# Designing an antibody against a Pseudomonas integrase

The target is an integrase from Pseudomonas, possibly a single domain of the full protein. The binding site is mostly helical, with adjoining loops, and presents many charged side chains alongside a few aromatic ones.

Target sequence: MALVGRRDGRNFDYGRQLSYAGPQALKDMFGGGHYGTVRAHCDRWLVFVKWCRSEEGPGVNDTRKIERQVLTNYVAHLRCLVERGGLAISTAQNRLSSVNRTIAVLPQPQLLADL

The binder is an antibody Fv, made of heavy-chain and light-chain variable domains.

Starting design: VH: QVQLVQSGAEVKKPGSSVKVSCKASGYSVTSHDMNWVRQAPGQGLEWMGEIFFGNGDTYYNEKFKAKATITADKSTSTAYMELSSLRSEDTAVYYCARDFIDNPGALDYWGQGTTVTVSS VL: DIQMTQSPSSLSASVGDRVTITCRASQDIFFSLNWYQQKPGKAPKLLIYYTDRLQSGVPSRFSGSGSGTDFTFTISSLQPEDIATYFCQQDAKSPYTFGGGTKVEIK

In silico complex, binder last:
């Protein structure tokens, strides 16, 4: 897997908008191929984007505006869903893992978060 | 129930400008992008740019960045696109289109289109 | 910019026929491909998003498949109301780009 090499700044400005910057970064992280795995990560990333843009979320749509408090709030959101029985803990962990992976390869990565 | 209603057709002279409006109803605009797409006569579709109603962030196709200015008024649920320094090649139908909440690169509702004709 | 090439540019088929349209991207766009229907004088209508996901309210005779650079749109049994031009569109990278369209007619 070429994840570290892709974060070395080779070639990319994935754009600023969350919905297409994340999937492009995820695709490059896996070095091409791995379509089933990458598609699963992209689906979980888009769930995060939907929350980011929602009234319950921070109202952001730009990769540069994802700072620590956005991620902290997302963790709290996922924890709330798990505690209320609306989401399995394993699903919440997978969603956070996919977000952390995507953030790690975007131009200005933020701190990773745990549940 | 989602509706995007655009302003009426415009006939303009070269060098002038035009401002097209797109009024949204039937949904909460703050969680969506509004996109602008043009279709010149006998041509395909070209994406011009978009604005996120939630905070006003704009993203442009570089081809149109000097030509178009995209704005929005959250209080009236209306997006605008102003085209400057019009030339005959700007003659086209201009659509506004909302992104799909589950896949923001897809455009799930479109306005009826605004025909802009630029002629001397 | 990512170039999207559709083929054929036009086709004629009978009611009930299976219709297949292809779309090729100039670079790997993964599954980031949408399909639209446009009838004369009307705005485009989203049929399929993310390669193979059917938009709500769209008849099940419409389907999509593919990945990477090669994508296919299928109408399993052509109906008279399906006379339209069909466009593919990528959303993998800005700017979003559209295919040149495929005009579908009834024989």
């Amino acid at each position: 897997m070429a994840l570290v090499g892709r974060r070395d700044g080779r070639n990319f400005d994935y754009g600023r908008q969350l919905s297409y910057a994340g999937p492009q970064a995820l695709k490059d992280m896996f070095g091409g191929g791995h379509y089933g795995t990458v598609r699963a990560h992209c689906d979980r990333w888009l769930v995060f984007v939907k929350w980011c843009r929602s009234e319950e979320g921070p109202g952001v749509n730009d990769t540069r505006k994802i700072e620590r408090q956005v991620l902290t709030n997302y963790v709290a959101h996922l924890r709330c869903l798990v505690e209320r029985g609306g989401l399995a803990i394993s699903t919440a962990q997978n969603r956070l893992s996919s977000v952390n992976r995507t953030i790690a390869v975007l131009p200005q990565p933020q701190l990773l978060a745990d549940l | 129930q989602v509706q995007l209603v655009q302003s009426g057709a415009e006939v303009k002279k070269p060098g002038s400008s035009v401002k097209v409006s797109c009024k949204a109803s039937g949904y909460s605009v703050t969680s969506h992008d509004m996109n602008w797409v043009r279709q010149a006569p006998g041509q395909g579709l070209e994406w011009m740019g978009e604005i996120f109603f939630g905070n006003g962030d704009t993203y442009y196709n570089e081809k149109f960045k000097a030509k178009a200015t995209i704005t929005a008024d959250k209080s009236t649920s209306t997006a605008y696109m102003e085209l400057s320094s019009l030339r005959s090649e700007d003659t086209a139908v201009y659509y506004c289109a909302r992104d799909f909440i589950d896949n923001p690169g897809a455009l799930d509702y479109w306005g009826q289109g605004t025909t802009v004709t630029v002629s001397s | 910019d990512i170039q999207m090439t559709q083929s054929p540019s036009s086709l004629s088929a009978s009611v009930g026929d299976r219709v297949t349209i292809t779309c090729r991207a100039s670079q790997d766009i993964f599954f980031s491909l949408n399909w639209y229907q446009q009838k004369p004088g009307k705005a485009p209508k989203l049929l399929i998003y993310y390669t193979d996901r059917l938009q709500s309210g769209v008849p099940s005779r419409f389907s999509g498949s593919g990945s990477g650079t090669d994508f296919t749109f299928t109408i399993s049994s052509l109906q008279p109301e399906d006379i339209a031009t069909y466009f593919c569109q990528q959303d993998a990278k800005s700017p979003y780009t559209f295919g040149g369209g495929t005009k579908v007619e009834i024989k």

All structures and binding outcomes here come from computer predictions, with no laboratory measurement. Residues are numbered sequentially along each chain, not by an antibody convention. Each candidate makes one change to the current lead, the best design so far, and is compared with it.

## Heavy-chain Gly54 to Arg

Gly54, in CDR-H2, has no steady contact with the target. What happens when it becomes Arg?

The change is predicted to be helpful and is carried forward. Arg54 hydrogen-bonds to the backbone of target Ser54 and Gly57 and lies against Gly59, although heavy-chain Phe52 loses target Val60. The long side chain probably reaches backbone carbonyls that glycine leaves unused.

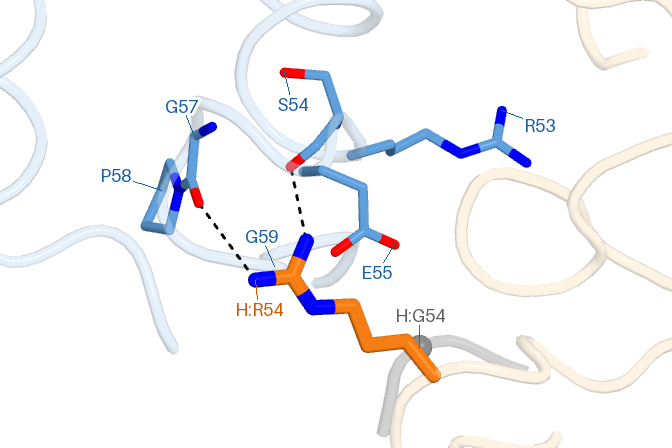
Heavy-chain Gly54 to Arg near target Ser54, Gly57 and Gly59, with the old side chain in gray, the new one in orange and target residues in blue. The close-ups each come from a single predicted structure, whose polar contacts are dashed; only those that persist from model to model count as bonds in the text.

## Heavy-chain Phe52 to Ser

Phe52, also in CDR-H2, rests against target Arg53, Gly59 and Asn61. How does a small, polar Ser compare?

This candidate scores below the current lead. Ser52 makes no lasting contact, and heavy-chain Asp57 and Tyr59 lose their links to target Lys65 and Asp62, respectively. The ring likely fills space and steadies the surrounding loop.

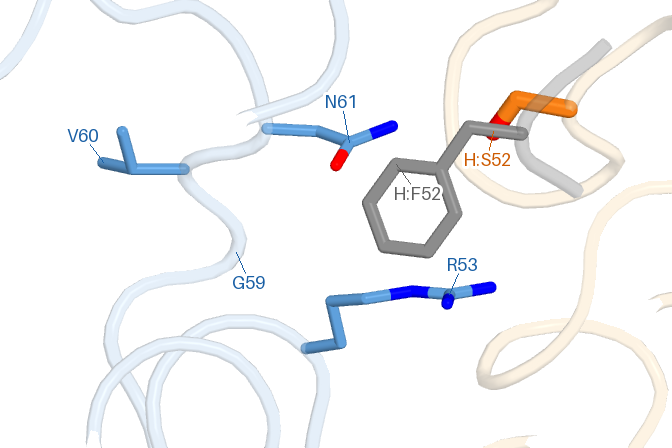
Heavy-chain Phe52 to Ser, with target Arg53, Gly59, Val60 and Asn61.

## Light-chain Phe30 to Trp

In CDR-L1, Phe30 touches target Lys27, Tyr35, Val38, Arg39 and Cys42. What does the larger ring of Trp do?

The change is predicted to be harmless, but brings no gain and is not kept. Trp30 retains target Lys27, Tyr35 and Val38 while losing Arg39 and Cys42. Either aromatic seems to cover this patch adequately.

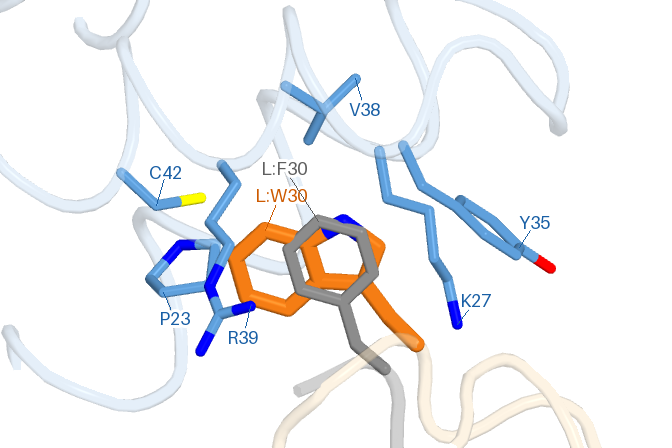
Light-chain Phe30 to Trp, with target Lys27, Tyr35, Val38, Arg39 and Cys42.

## Light-chain Phe31 to Lys

Neighboring Phe31 sits against target Tyr35 and Arg39. What follows from putting Lys here?

The result is computed to be strongly unfavorable. Lys31 finds no stable partner, the antibody shifts on the target, and heavy-chain hydrogen bonds to target Gln17 disappear. A flexible positive side chain is probably a poor substitute for a ring beside an arginine.

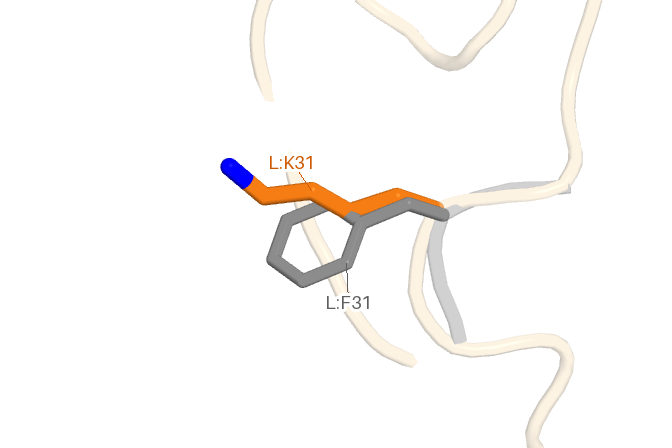
Light-chain Phe31 to Lys, with the old binder laid onto the new pose and no target residue near enough to draw.

## Heavy-chain Asp33 to Ser

Asp33, in CDR-H1, hydrogen-bonds to target Gln17 and Asn61 and forms a salt bridge with Arg53. How does Ser fare in its place?

It outperforms Asp in silico, and this candidate becomes the current lead. Ser33 only grazes target Arg53 and Asn61, so the contacts do not explain the gain. Possibly, stripping water from the acid costs more than its bonds repay, especially as heavy-chain Asp99 already pairs with that arginine.

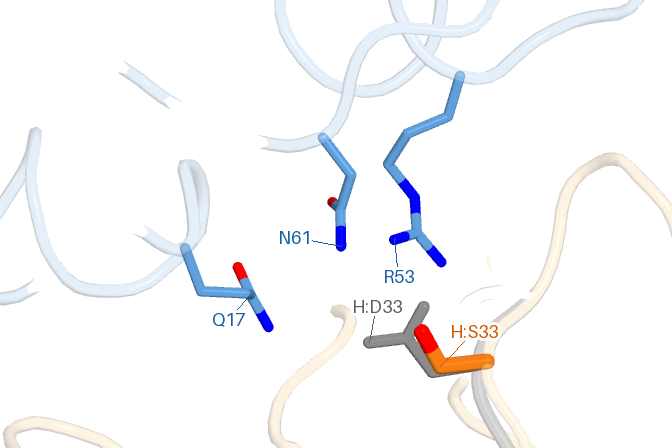
Heavy-chain Asp33 to Ser, with target Gln17, Arg53 and Asn61.

## Light-chain Ser94 to Asp

Ser94, in CDR-L3, lies against target Tyr20. Does Asp make a difference?

The candidate scores level with the current lead, so Ser stays. Asp94 keeps the contact and adds a hydrogen bond to that tyrosine, which may merely replace a bond to water.

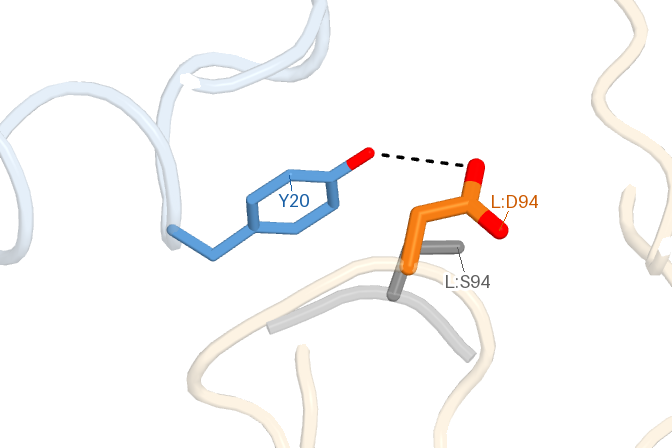
Light-chain Ser94 to Asp, with target Tyr20.

## Heavy-chain Phe52 to Ile

In the current lead, Phe52 contacts target Arg53 and Asn61. What about Ile, hydrophobic but not aromatic?

Ile underperforms by a wide margin in silico. It keeps target Asn61 but loses Arg53, and heavy-chain Pro104 also comes away from that arginine. Together with the Ser result, this suggests that the flat ring matters, perhaps through a cation–π interaction.

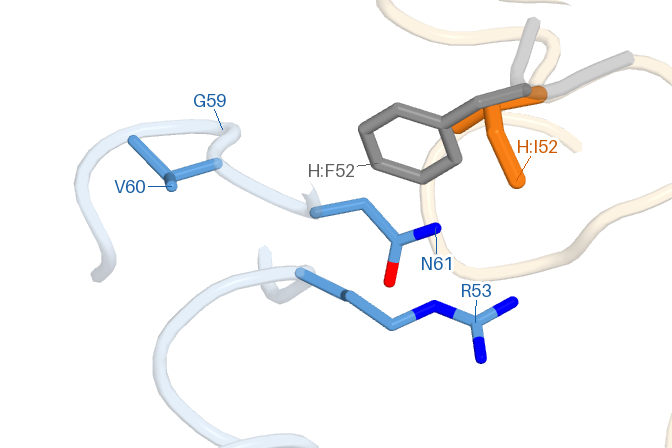
Heavy-chain Phe52 to Ile, with target Arg53, Gly59, Val60 and Asn61.

## Heavy-chain Asp57 to Asn

Asp57, in CDR-H2, forms a salt bridge with target Lys65 but also sits near the like-charged target Asp62. How does neutral Asn alter the balance?

The change is predicted to be very harmful. Asn57 hydrogen-bonds to target Asn61, but the salt bridge is gone and packing against target Arg53, Cys42 and Tyr20 thins elsewhere. Attraction to the lysine apparently outweighs the nearby repulsion.

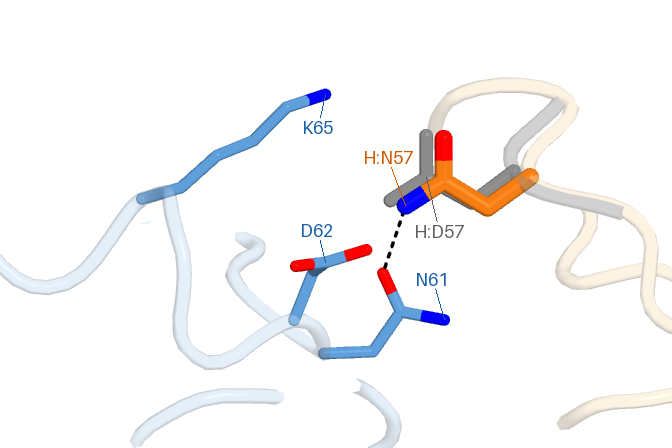
Heavy-chain Asp57 to Asn, with target Asn61, Asp62 and Lys65.

## Heavy-chain Phe52 to Arg

Phe52 still lies against target Arg53 and Asn61. How does Arg, with its flat, charged tip, perform here?

This candidate scores far below the current lead. Arg52 touches target Asn61 but brings positive charge close to Arg53, and heavy-chain Asp57 loses its salt bridge. Repulsion may contribute, but the common thread with Ser and Ile is the missing ring against the target arginine.

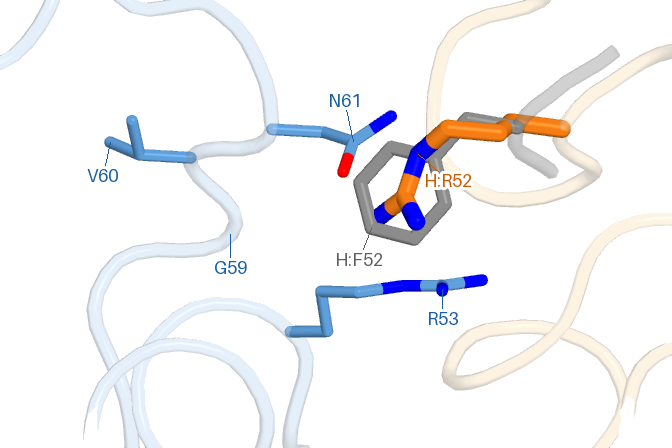
Heavy-chain Phe52 to Arg, with target Arg53, Gly59, Val60 and Asn61.

## Heavy-chain Ser33 to Tyr

Ser33 makes only glancing contact with target Arg53 and Asn61. What comes of a much larger Tyr?

The change is computed to be unfavorable. Tyr33 presses against both residues, while heavy-chain Phe52 loses target Asn61, so the rings may compete for space. Since Ser also scores above Asp, a small neutral residue seems to suit this position.

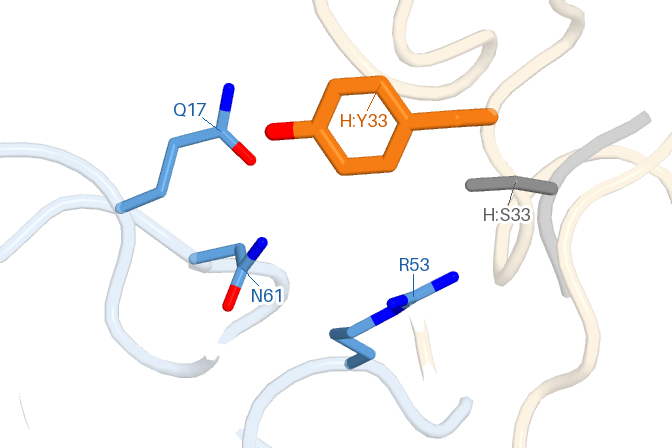
Heavy-chain Ser33 to Tyr, with target Gln17, Arg53 and Asn61.

## Light-chain Arg53 to Asn

The light chain's own Arg53, in CDR-L2, forms a salt bridge with target Asp43 while lying near the positive target Arg39. What is the effect of Asn?

It is predicted to be neutral, and the current lead stands. Asn53 just brushes target Arg39. The lost attraction and the relieved repulsion may roughly cancel.

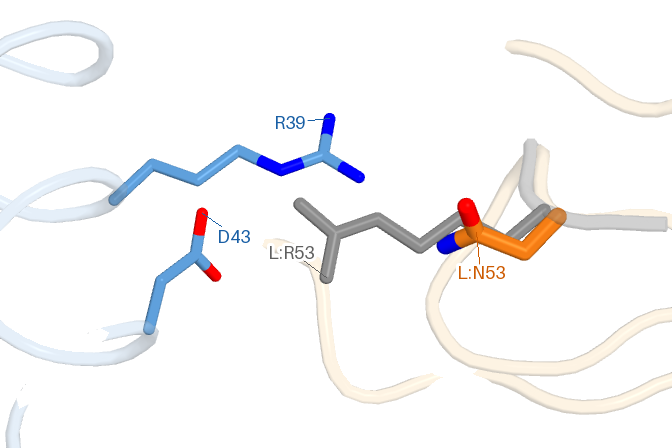
Light-chain Arg53 to Asn, with target Arg39 and Asp43.

## Light-chain Ala92 to Phe

Ala92, in CDR-L3, hardly reaches target Tyr20 and Gln24. How does the interface respond to Phe?

This candidate scores above the current lead and replaces it. Phe92 settles against target Pro23, Gln24 and Lys27, and a backbone hydrogen bond forms with Gln24. The ring probably covers helix surface that the methyl group of Ala cannot reach.

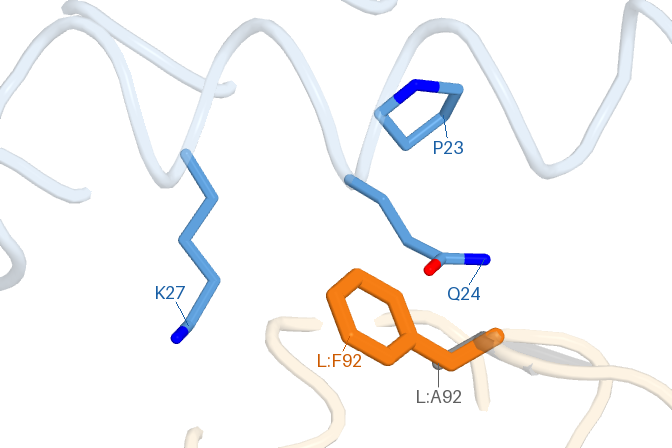
Light-chain Ala92 to Phe, with target Pro23, Gln24 and Lys27.

## Light-chain Tyr50 to Met

Tyr50, in CDR-L2, leans on target Arg39 and hydrogen-bonds to it through the backbone. Where does Met leave the design?

The change is predicted to be harmless, though no improvement, and is set aside. Met50 keeps the hydrogen bond without the packing, suggesting that this ring contributes little.

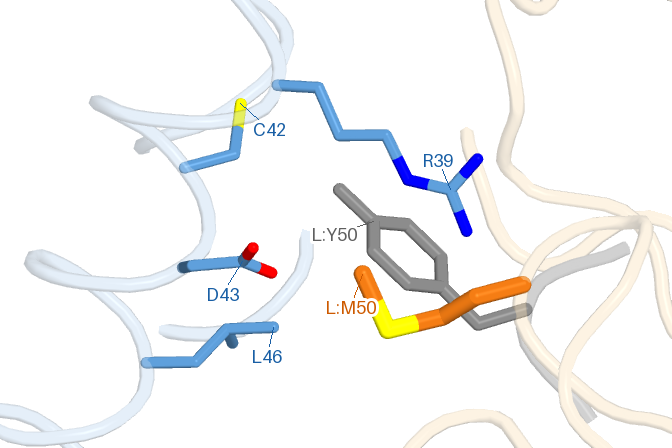
Light-chain Tyr50 to Met, with target Arg39, Cys42, Asp43 and Leu46.

## Light-chain Asp28 to Trp

Asp28, in CDR-L1, lies against target Lys27, forms a salt bridge with it and hydrogen-bonds to Tyr35. What does Trp do here?

Trp is computed to be highly unfavorable. It touches both residues and retains a hydrogen bond to target Tyr35, but the salt bridge goes, and light-chain Phe30, Phe92 and Lys93 each lose contacts. The missing charge and added bulk are both plausible causes.

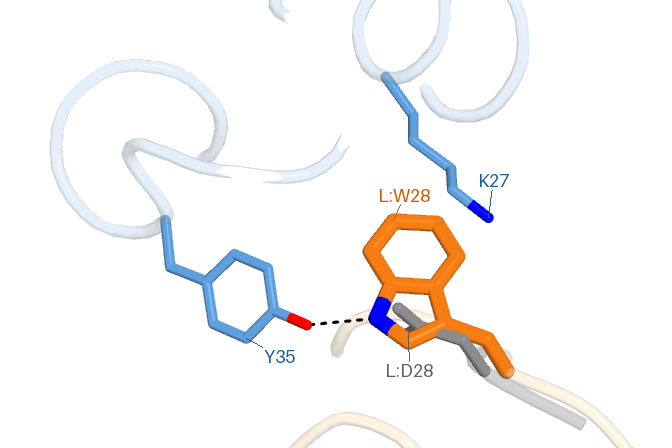
Light-chain Asp28 to Trp, with target Lys27 and Tyr35.

## Heavy-chain Asp99 to Phe

Asp99, in CDR-H3, forms a salt bridge with target Arg53. How does Phe compare as a partner for that arginine?

The candidate underperforms heavily in silico. Phe99 does pack against the arginine, but the antibody moves and heavy-chain Tyr59 loses its hydrogen bond to target Asp62. With Asp33 already replaced, the arginine is left without a salt bridge, which may explain the drop.

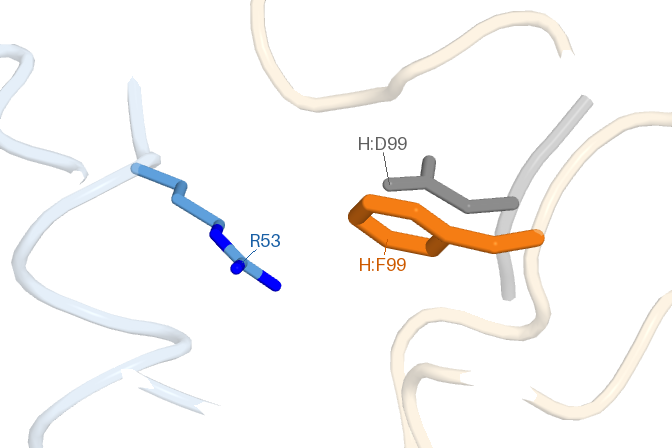
Heavy-chain Asp99 to Phe, with target Arg53.

## Light-chain Asp28 to Arg

Asp28 remains paired with target Lys27 and hydrogen-bonded to Tyr35. What happens when Arg reverses its charge?

The change is predicted to be harmful and is dropped. Arg28 keeps a hydrogen bond to target Tyr35 but loses Lys27. Both Arg and Trp give up the salt bridge, which points to the value of the acid; the larger penalty for Trp may reflect crowding.

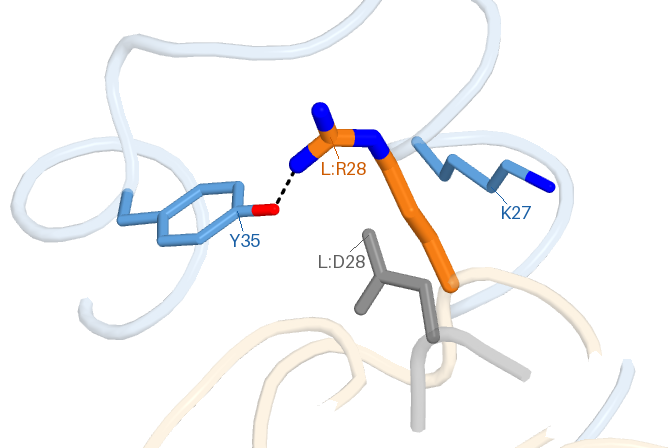
Light-chain Asp28 to Arg, with target Lys27 and Tyr35.

## The resulting design

The best design overall combines heavy-chain Gly54 to Arg, heavy-chain Asp33 to Ser and light-chain Ala92 to Phe. It scores far above the starting design, and its interface is predicted with confidence.

Final sequence: VH: QVQLVQSGAEVKKPGSSVKVSCKASGYSVTSHSMNWVRQAPGQGLEWMGEIFFRNGDTYYNEKFKAKATITADKSTSTAYMELSSLRSEDTAVYYCARDFIDNPGALDYWGQGTTVTVSS VL: DIQMTQSPSSLSASVGDRVTITCRASQDIFFSLNWYQQKPGKAPKLLIYYTDRLQSGVPSRFSGSGSGTDFTFTISSLQPEDIATYFCQQDFKSPYTFGGGTKVEIK

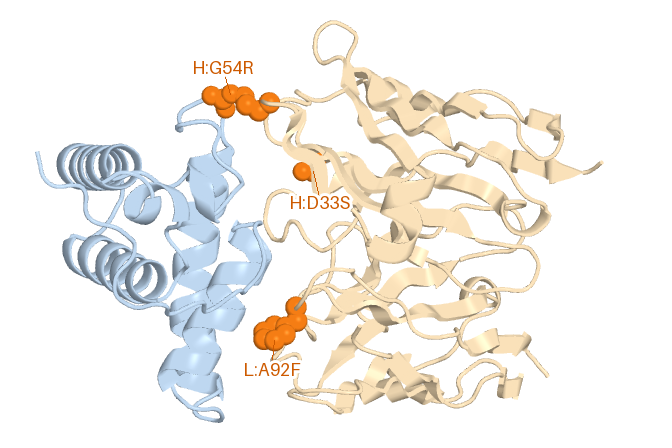
The whole final complex, with the target in pale blue, the binder in pale orange and side chains that differ from the start as orange spheres.

## What this target wants from a binder

The predictions favor acids facing particular positive residues: heavy-chain Asp99 for target Arg53, heavy-chain Asp57 for target Lys65 and light-chain Asp28 for target Lys27.

They also favor aromatic rings at heavy-chain 52, against target Arg53 and Asn61; at light-chain 31, against target Tyr35 and Arg39; and at light-chain 92, against target Pro23, Gln24 and Lys27. Heavy-chain 54 does well with an Arg that reaches the target's loop backbone, while heavy-chain 33 does best with a small, neutral Ser. Light-chain 30, 50, 53 and 94 each tolerate the substitution tried.

The models argue against removing those acids, replacing the rings at heavy-chain 52 or light-chain 31, and putting bulk or an acid at heavy-chain 33. A new contact is predicted to help mainly when it covers unused surface and leaves the key interactions around it intact.